Side-chain substitutions in a minibinder against asparagine synthase

This site on asparagine synthase poses a mixed chemical problem: its helices display nonpolar side chains among acidic and basic ones, so a binder must cover the former while accommodating the charges nearby. The starting design is a 72-residue minibinder with four helices. All structures, and the effect of every sequence change, are computational predictions rather than measurements.

Target sequence: MARKRGGGPRWIATGKPIATPPPVPREEIDAAIADGLLIARFSAVLALKNRLIVSALRDDLPFDRDEAARAYSEVAGELAEEQERNAEHASELIQQVMSDPGVARHEHDYKSRDVELLVARRAVYSEVARRLRSDALEPEIVAEVVEEARTRAWDEISRELTARLDDTRRVEGLARDDDYARDRVERMRLLQELDLHDLAEGRRRQARRRSSR

Starting binder sequence: DRRERVFELLRRIFRRMDRDDQTPNLAREMLEFLVEDMGFDPEEAIRIIRELLREFFDDPEEIFELLREVLR

Predicted structure:
């Protein structure tokens, strides 16, 4: 490729067109969509779980599968709207990056790469939203989510009750379980290794709580 | 990067759903989700949860106690 030729018009021989960065590979977009769907389902299950716990413990209501399905529909809609807002925000950022020639002067094609990343993010948000809305209309998927949320609500209630009983009885049984004790020691060792990193980076006084309360 | 995307999404969930005395439960559920459903290595999943807690808590001692409770 050492020579440029005017096989056609001479300007065509001057080189390659303005380089457009390659689009994000489809495999990466598909993986991000799959991750987004897993996380969105996790969020929906948690939200529904919390509603079931409140219904059972505060309001003393029996489990109502049809009401749980309606609650899931509401939660799925809210999550899809969040994804749609994220897609709209990505479009706004694309417009910002595209509209400022001054930024392009200093960053040399940086602008084109940023746009391609934002386009990929927008595609992921849009597809996750579409699938959330579509899945919320599928009775088998709804039943699956409702049952998972019900199971998690039961597990959380049971764990809370067990923890209160253990506080009263001093955890004697758990301390004598060799497998449990070994697993706990290993988890604490990993935590201590991570804490040494924090101590090395310095200490911070409790300056202020996050305002997100 | 997968880790960064996942962290951002979990951060939004945590901000929306965390309640005062429910932090260890929520963090434990997220840790289990990262390992069991998303296939993260346990050590990496613990690091993600630790960084998540740093977004909402400033005191290293408080973060340590929360993580200890999660791993209990």
């Amino acid at each position: 490729m050492a020579r440029k030729r005017g096989g056609g018009p001479r300007w065509i021989a001057t080189g390659k067109p303005i380089a457009t960065p390659p689009p994000v590979p489809r495999e990466e977009i598909d993986a991000a969509i799959a991750d987004g769907l897993l996380i969105a389902r996790f969020s929906a299950v948690l939200a529904l779980k919390n509603r079931l716990i409140v219904s059972a413990l505060r309001d003393d209501l029996p489990f109502d599968r049809d009401e749980a399905a309606r609650a899931y529909s509401e939660v799925a809609g809210e999550l899809a709207e969040e994804q749609e807002r994220n897609a709209e925000h990505a479009s706004e950022l694309i417009q910002q990056v595209m509209s400022d020639p001054g930024v392009a002067r200093h960053e040399h094609d940086y602008k084109s790469r940023d746009v391609e990343l934002l386009v990929a993010r927008r595609a992921v948000y849009s597809e996750v939203a579409r699938r959330l809305r579509s899945d919320a209309l599928e009775p088998e998927i709804v039943a699956e989510v409702v049952e998972e949320a019900r199971t998690r609500a039961w597990d959380e209630i049971s764990r809370e009750l067990t923890a209160r009983l253990d506080d009263t009885r001093r955890v004697e049984g758990l301390a004598r379980d060799d497998d449990y004790a070994r697993d706990r020691v290993e988890r604490m060792r990993l935590l201590q290794e991570l804490d040494l990193h924090d101590l090395a980076e310095g200490r911070r006084r409790q300056a202020r709580r996050r305002s997100s309360r | 990067d997968r880790r960064e995307r996942v962290f951002e999404l979990l951060r939004r969930i945590f901000r929306r759903m965390d309640r005062d005395d429910q932090t260890p439960n929520l963090a434990r559920e997220m840790l289990e989700f990262l390992v069991e459903d998303m296939g993260f290595d346990p050590e990496e999943a613990i690091r993600i949860i630790r960084e998540l807690l740093r977004e909402f808590f400033d005191d290293p001692e408080e973060i340590f106690e929360l993580l200890r409770e999660v791993l209990r």

Each variant is made from, and compared with, the best design so far, called the incumbent. All substitutions are in the binder.

Predicted affinity after Arg5→Glu + Glu29→Tyr stands far below that of the starting design. Arg5, in helix 1, originally lies against target Ala32 and pairs with target Asp35. Glu29, in helix 2, rests on target Phe42 and Leu46 and forms a salt bridge with target Lys49. The variant cannot be placed reliably. A new acid near Asp35 or the loss of the Lys49 pairing could be responsible, but the two cannot be separated.

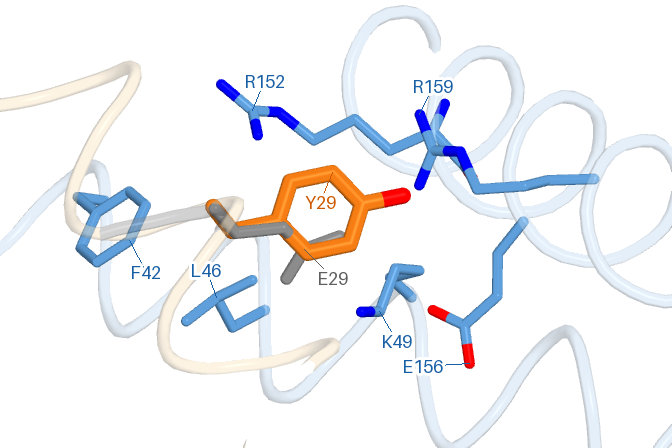
Glu29→Tyr overlaid on the earlier pose, with the old side chain gray, the new one orange and target residues, including Phe42, Leu46 and Lys49, blue. The close-ups each come from a single predicted structure, whose polar contacts are dashed; some don't hold up in repeat predictions, and the text doesn't count them.

Carrying Glu55→His, the binder is predicted to interact far more weakly than the incumbent. Glu55, in helix 3, has no persistent target contact, and the variant has no dependable binding geometry. The contacts do not explain the loss.

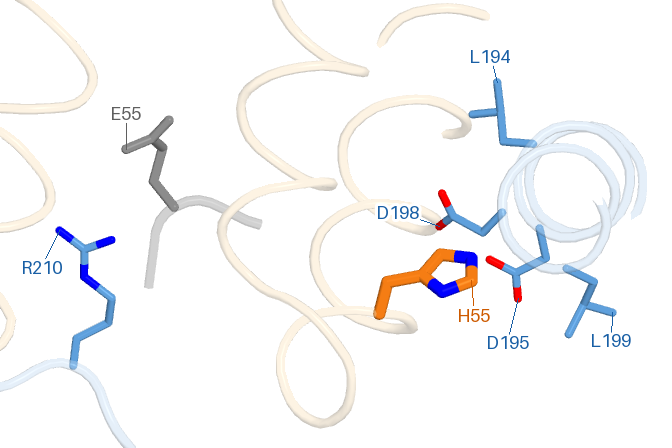
Glu55→His overlaid on the earlier pose, with target Asp195, Asp198 and Arg210.

Were the binder to take on Glu29→Arg, the expected result would be a large loss of binding. No reliable pose emerges. Although arginine would relieve the like-charge approach to target Glu156, it would face target Lys49 with a positive charge, suggesting that the original salt bridge outweighs that repulsion.

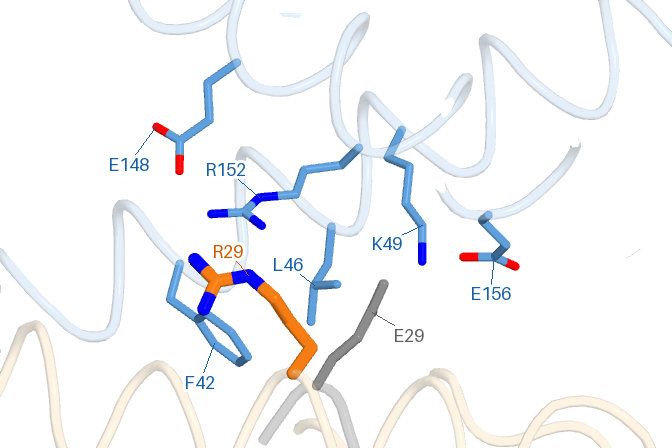
Glu29→Arg with target Phe42, Lys49, Arg152 and Glu156.

Ile13→Val seems to help predicted binding, and this variant becomes the incumbent. Both side chains sit in helix 1 against target Ser43, while binder Arg16 loses its hydrogen bond to that serine. Valine keeps the branched, nonpolar character with one carbon fewer and may fit more easily, though the contacts show no clear cause.

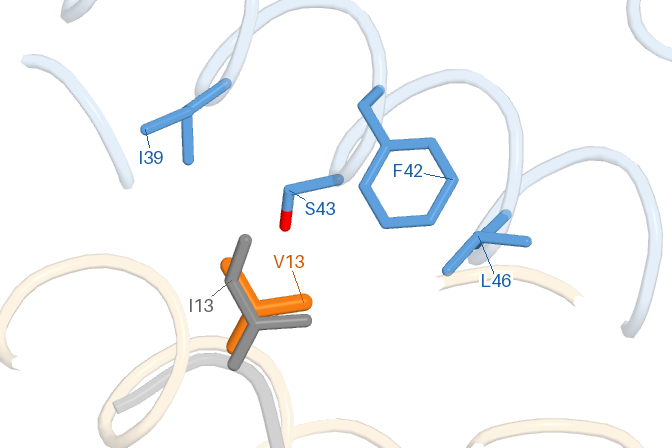
Ile13→Val with target Ile39, Phe42, Ser43 and Leu46.

The computed effect of Arg5→Trp on binding is an improvement, and it is carried forward with Val13. The salt bridge to target Asp35 disappears, but tryptophan keeps contact with target Ala32, hydrogen-bonds to its backbone and reaches target Val124 and Tyr125. The binder shifts, and its Glu8 gains a salt bridge to target Arg121. The indole's broad face and hydrogen-bond donor probably more than repay the lost charge pair.

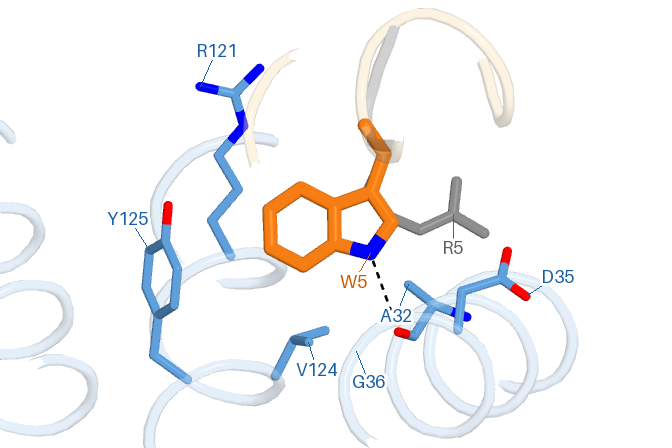
Arg5→Trp with target Ala32, Asp35, Val124 and Tyr125, the old binder overlaid on the new pose.

The prediction is that Phe33→Trp greatly weakens the interface. Phe33, in helix 2, nestles against target Leu38, Ile39 and Phe42, whereas the variant finds no convincing placement. This nonpolar patch plausibly suits a phenyl ring and cannot accommodate the larger indole or its polar nitrogen.

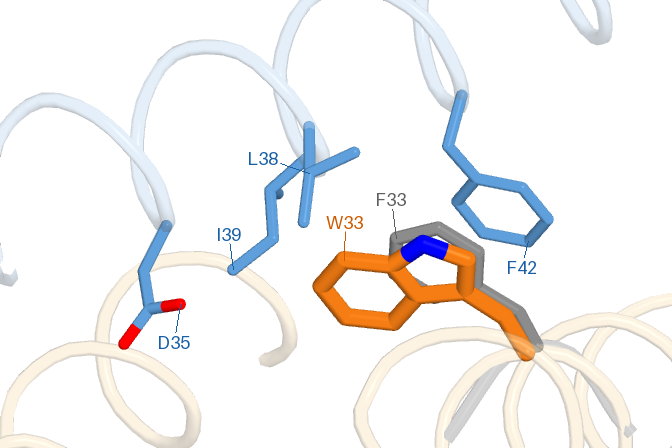
Phe33→Trp overlaid on the earlier pose, with target Leu38, Ile39 and Phe42.

Modelled affinity after Asp20→Ala stands about level with that of the incumbent, which is retained. The loop aspartate only grazes target Ala207 and Arg210, and alanine makes no lasting contact. The carboxylate therefore appears to contribute little.

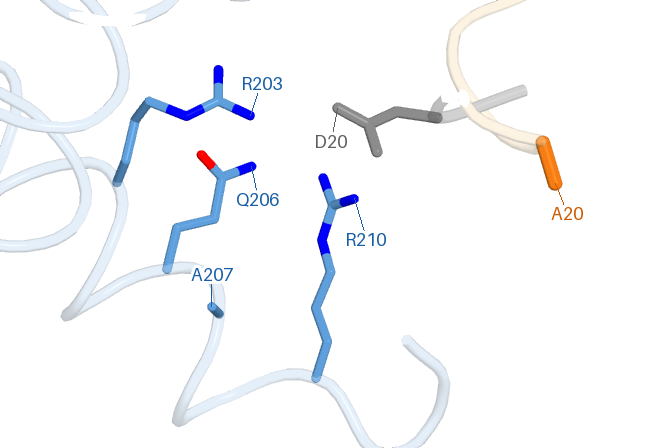
Asp20→Ala with target Ala207 and Arg210.

With Asn25→His, the binder forms a weaker predicted interaction than the incumbent. Asn25, in helix 2, hydrogen-bonds to target Glu156. Histidine keeps that bond and adds packing against the same glutamate, but the pose moves. Fitting the bulkier ring may cost more than the added contact provides.

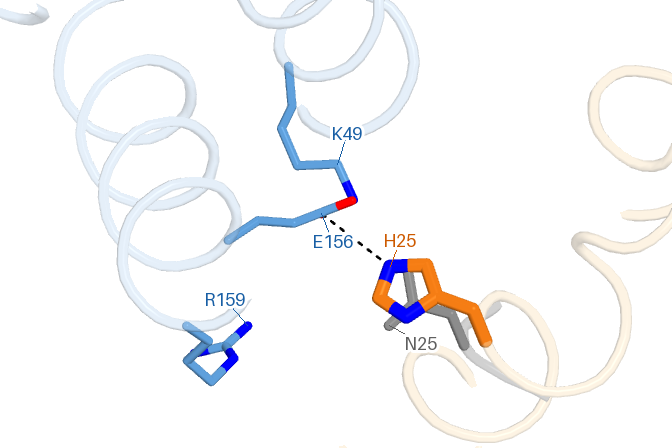
Asn25→His with target Lys49, Glu156 and Arg159.

Introducing Phe57→Lys would be expected to bring a large loss of binding. This loop phenylalanine makes only glancing contact with target Arg210, and the variant's placement is uncertain. Lysine might repel that arginine, or the ring might support the binder's own fold; so marginal a contact establishes neither.

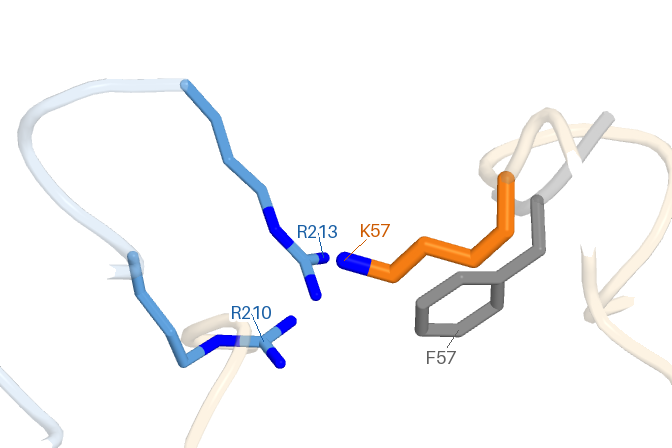
Phe57→Lys overlaid on the earlier pose, with target Arg210 and Arg213.

Glu8→Arg + Met30→Glu seems to hurt predicted binding severely. In the incumbent, Glu8 in helix 1 pairs with target Arg121, and Met30 in helix 2 lies against target Phe42. The variant yields no trustworthy pose. One substitution reverses a paired charge and the other puts a carboxylate at a nonpolar contact, so either or both could be at fault.

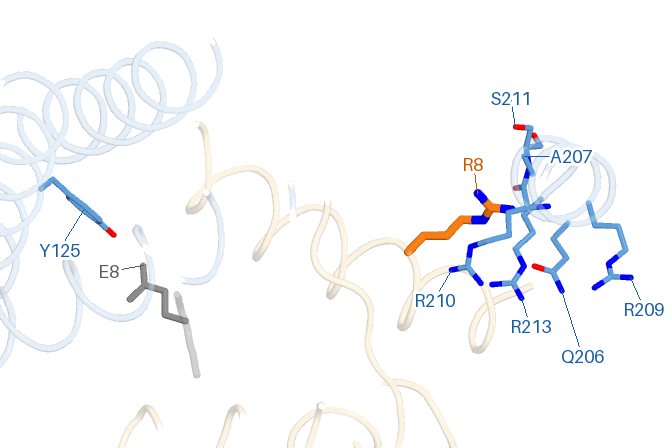
Glu8→Arg overlaid on the earlier pose, with target Tyr125, Arg209, Arg210 and Arg213.

Judged against the incumbent, the effect of Arg2→Tyr is a large reduction in computed binding. Arg2, early in helix 1, both rests against target Asp35 and forms a salt bridge with it, while tyrosine offers only a hydrogen bond. As the binder moves, its Val13 gains contact with target Phe42, but its Trp5 loses the bond to target Ala32 and its Val6 leaves target Ile39. The charge pair may hold this end of the helix in position.

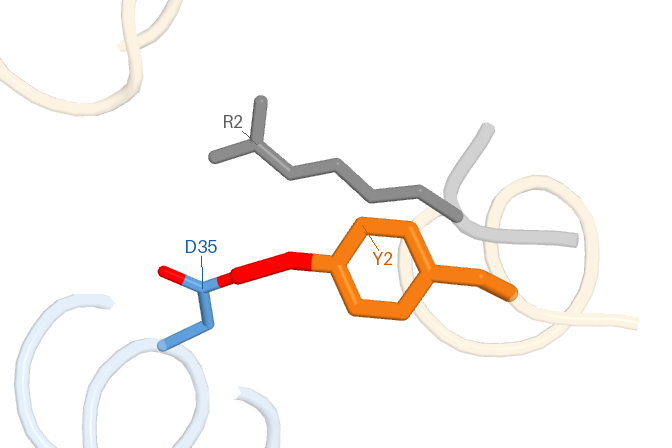
Arg2→Tyr with target Asp35, the old binder overlaid on the new pose.

Arg2→Gln is predicted to weaken the interface sharply. Glutamine also hydrogen-bonds to target Asp35, the pose again changes, and binder Leu10 loses contact with target Ile39. Since a flexible amide and a bulky phenol both fare poorly, the missing positive charge is the likelier explanation.

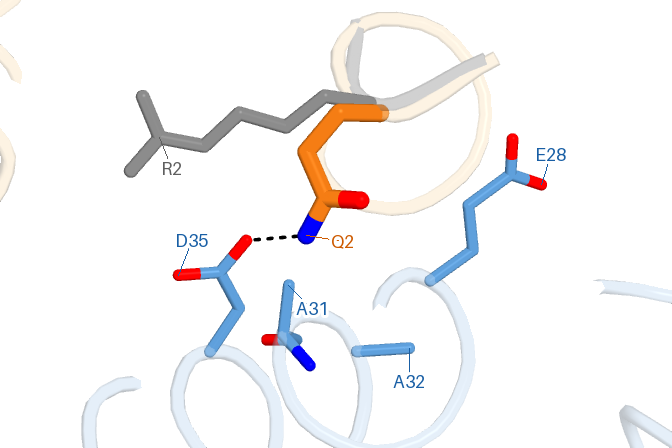
Arg2→Gln with target Glu28, Ala32 and Asp35.

Predicted affinity after Met17→Asn + Asp20→Gly stands above that of the incumbent, and both substitutions are carried forward. Met17, at the end of helix 1, lies against target Leu46 and Ala47. Asparagine keeps the Leu46 contact, hydrogen-bonds to the Ala47 backbone and bonds through its own backbone to target Asn50. Gly20 has no stable target contact. In the shifted pose, binder Val13 reaches target Phe42 and binder Asn25 bonds to target Arg159. The new hydrogen bonds offer a plausible reason, especially as alanine at position 20 is neutral, but glycine could also free the loop, so neither substitution earns sole credit.

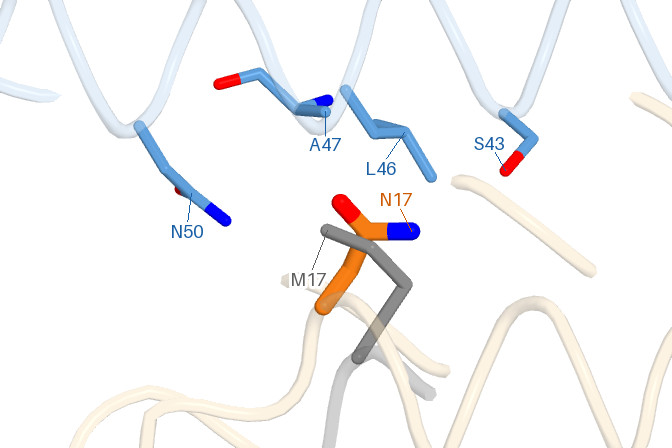
Met17→Asn with target Leu46, Ala47 and Asn50.

Carrying Glu62→Met, the binder forms a far weaker modelled interaction than the incumbent. Neither side chain at this helix 4 position engages the target consistently. Nevertheless the pose changes: binder Trp5 loses its bond to target Ala32 and its contact with target Tyr125, and binder Asn25 loses its bond to target Arg159. The effect appears indirect, and its origin is unclear.

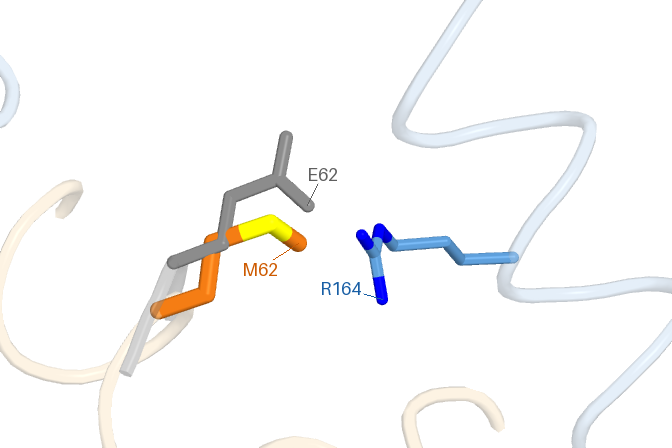
Glu62→Met with target Arg164, the old binder overlaid on the new pose.

Were the binder to adopt Arg12→His + Leu26→Ala, predicted binding would fall steeply. Arg12, in helix 1, only brushes target Glu82 and Asn86, and histidine retains faint contact with Glu82. Leu26, in helix 2, skims target Leu46, a contact alanine lacks. Elsewhere, binder Trp5 loses its bond to target Ala32 and binder Glu29 leaves target Phe42, although binder Arg28 escapes the like charge of target Arg159. Altered helix packing could underlie these changes, but neither substitution is tested alone.

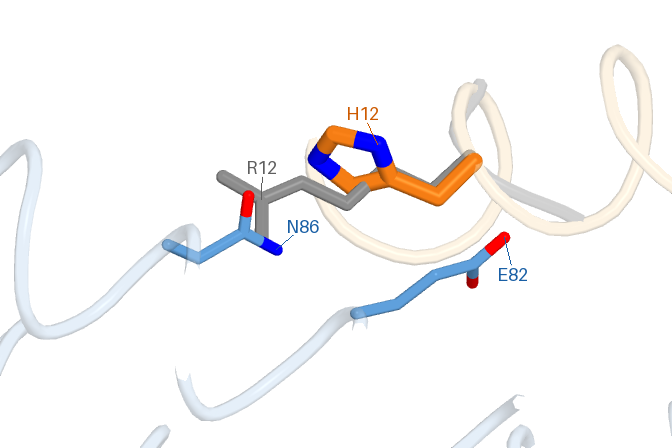
Arg12→His with target Glu82 and Asn86, the old binder overlaid on the new pose.

The best design overall carries Arg5→Trp + Ile13→Val + Met17→Asn + Asp20→Gly. Its interface is modelled with confidence, and its predicted binding is far better than that of the starting design.

Final binder sequence: DRREWVFELLRRVFRRNDRGDQTPNLAREMLEFLVEDMGFDPEEAIRIIRELLREFFDDPEEIFELLREVLR

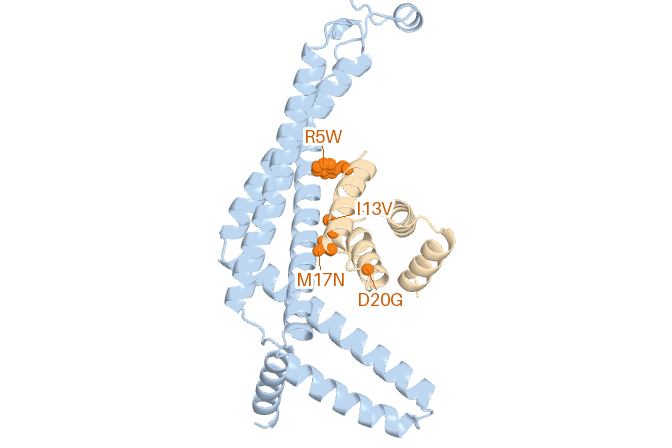
The final complex, with the target pale blue, the binder pale orange and side chains that differ from the start as orange spheres.

The predictions favor a nonpolar center built from binder helices 1 and 2. Binder Val6, Leu9, Val13, Met30, Phe33 and Met38 cover the surface around target Ile39 and Phe42, with valine preferred to isoleucine at position 13 and phenylalanine to tryptophan at 33. At position 5, a large aromatic donor is favored, spanning target Ala32, Val124 and Tyr125. Around this center, binder Arg2 pairs with target Asp35, binder Glu29 with target Lys49 and Arg152, and the untested binder Arg16 with target Glu78 and Glu82. Small amides suit position 25 and, alongside Gly20, position 17. The predictions disfavor neutralizing Arg2, reversing the charge of Glu29 and enlarging Phe33 or Asn25. They also caution against treating binder Glu55, Phe57 and Glu62 as freely replaceable merely because they make little or no target contact.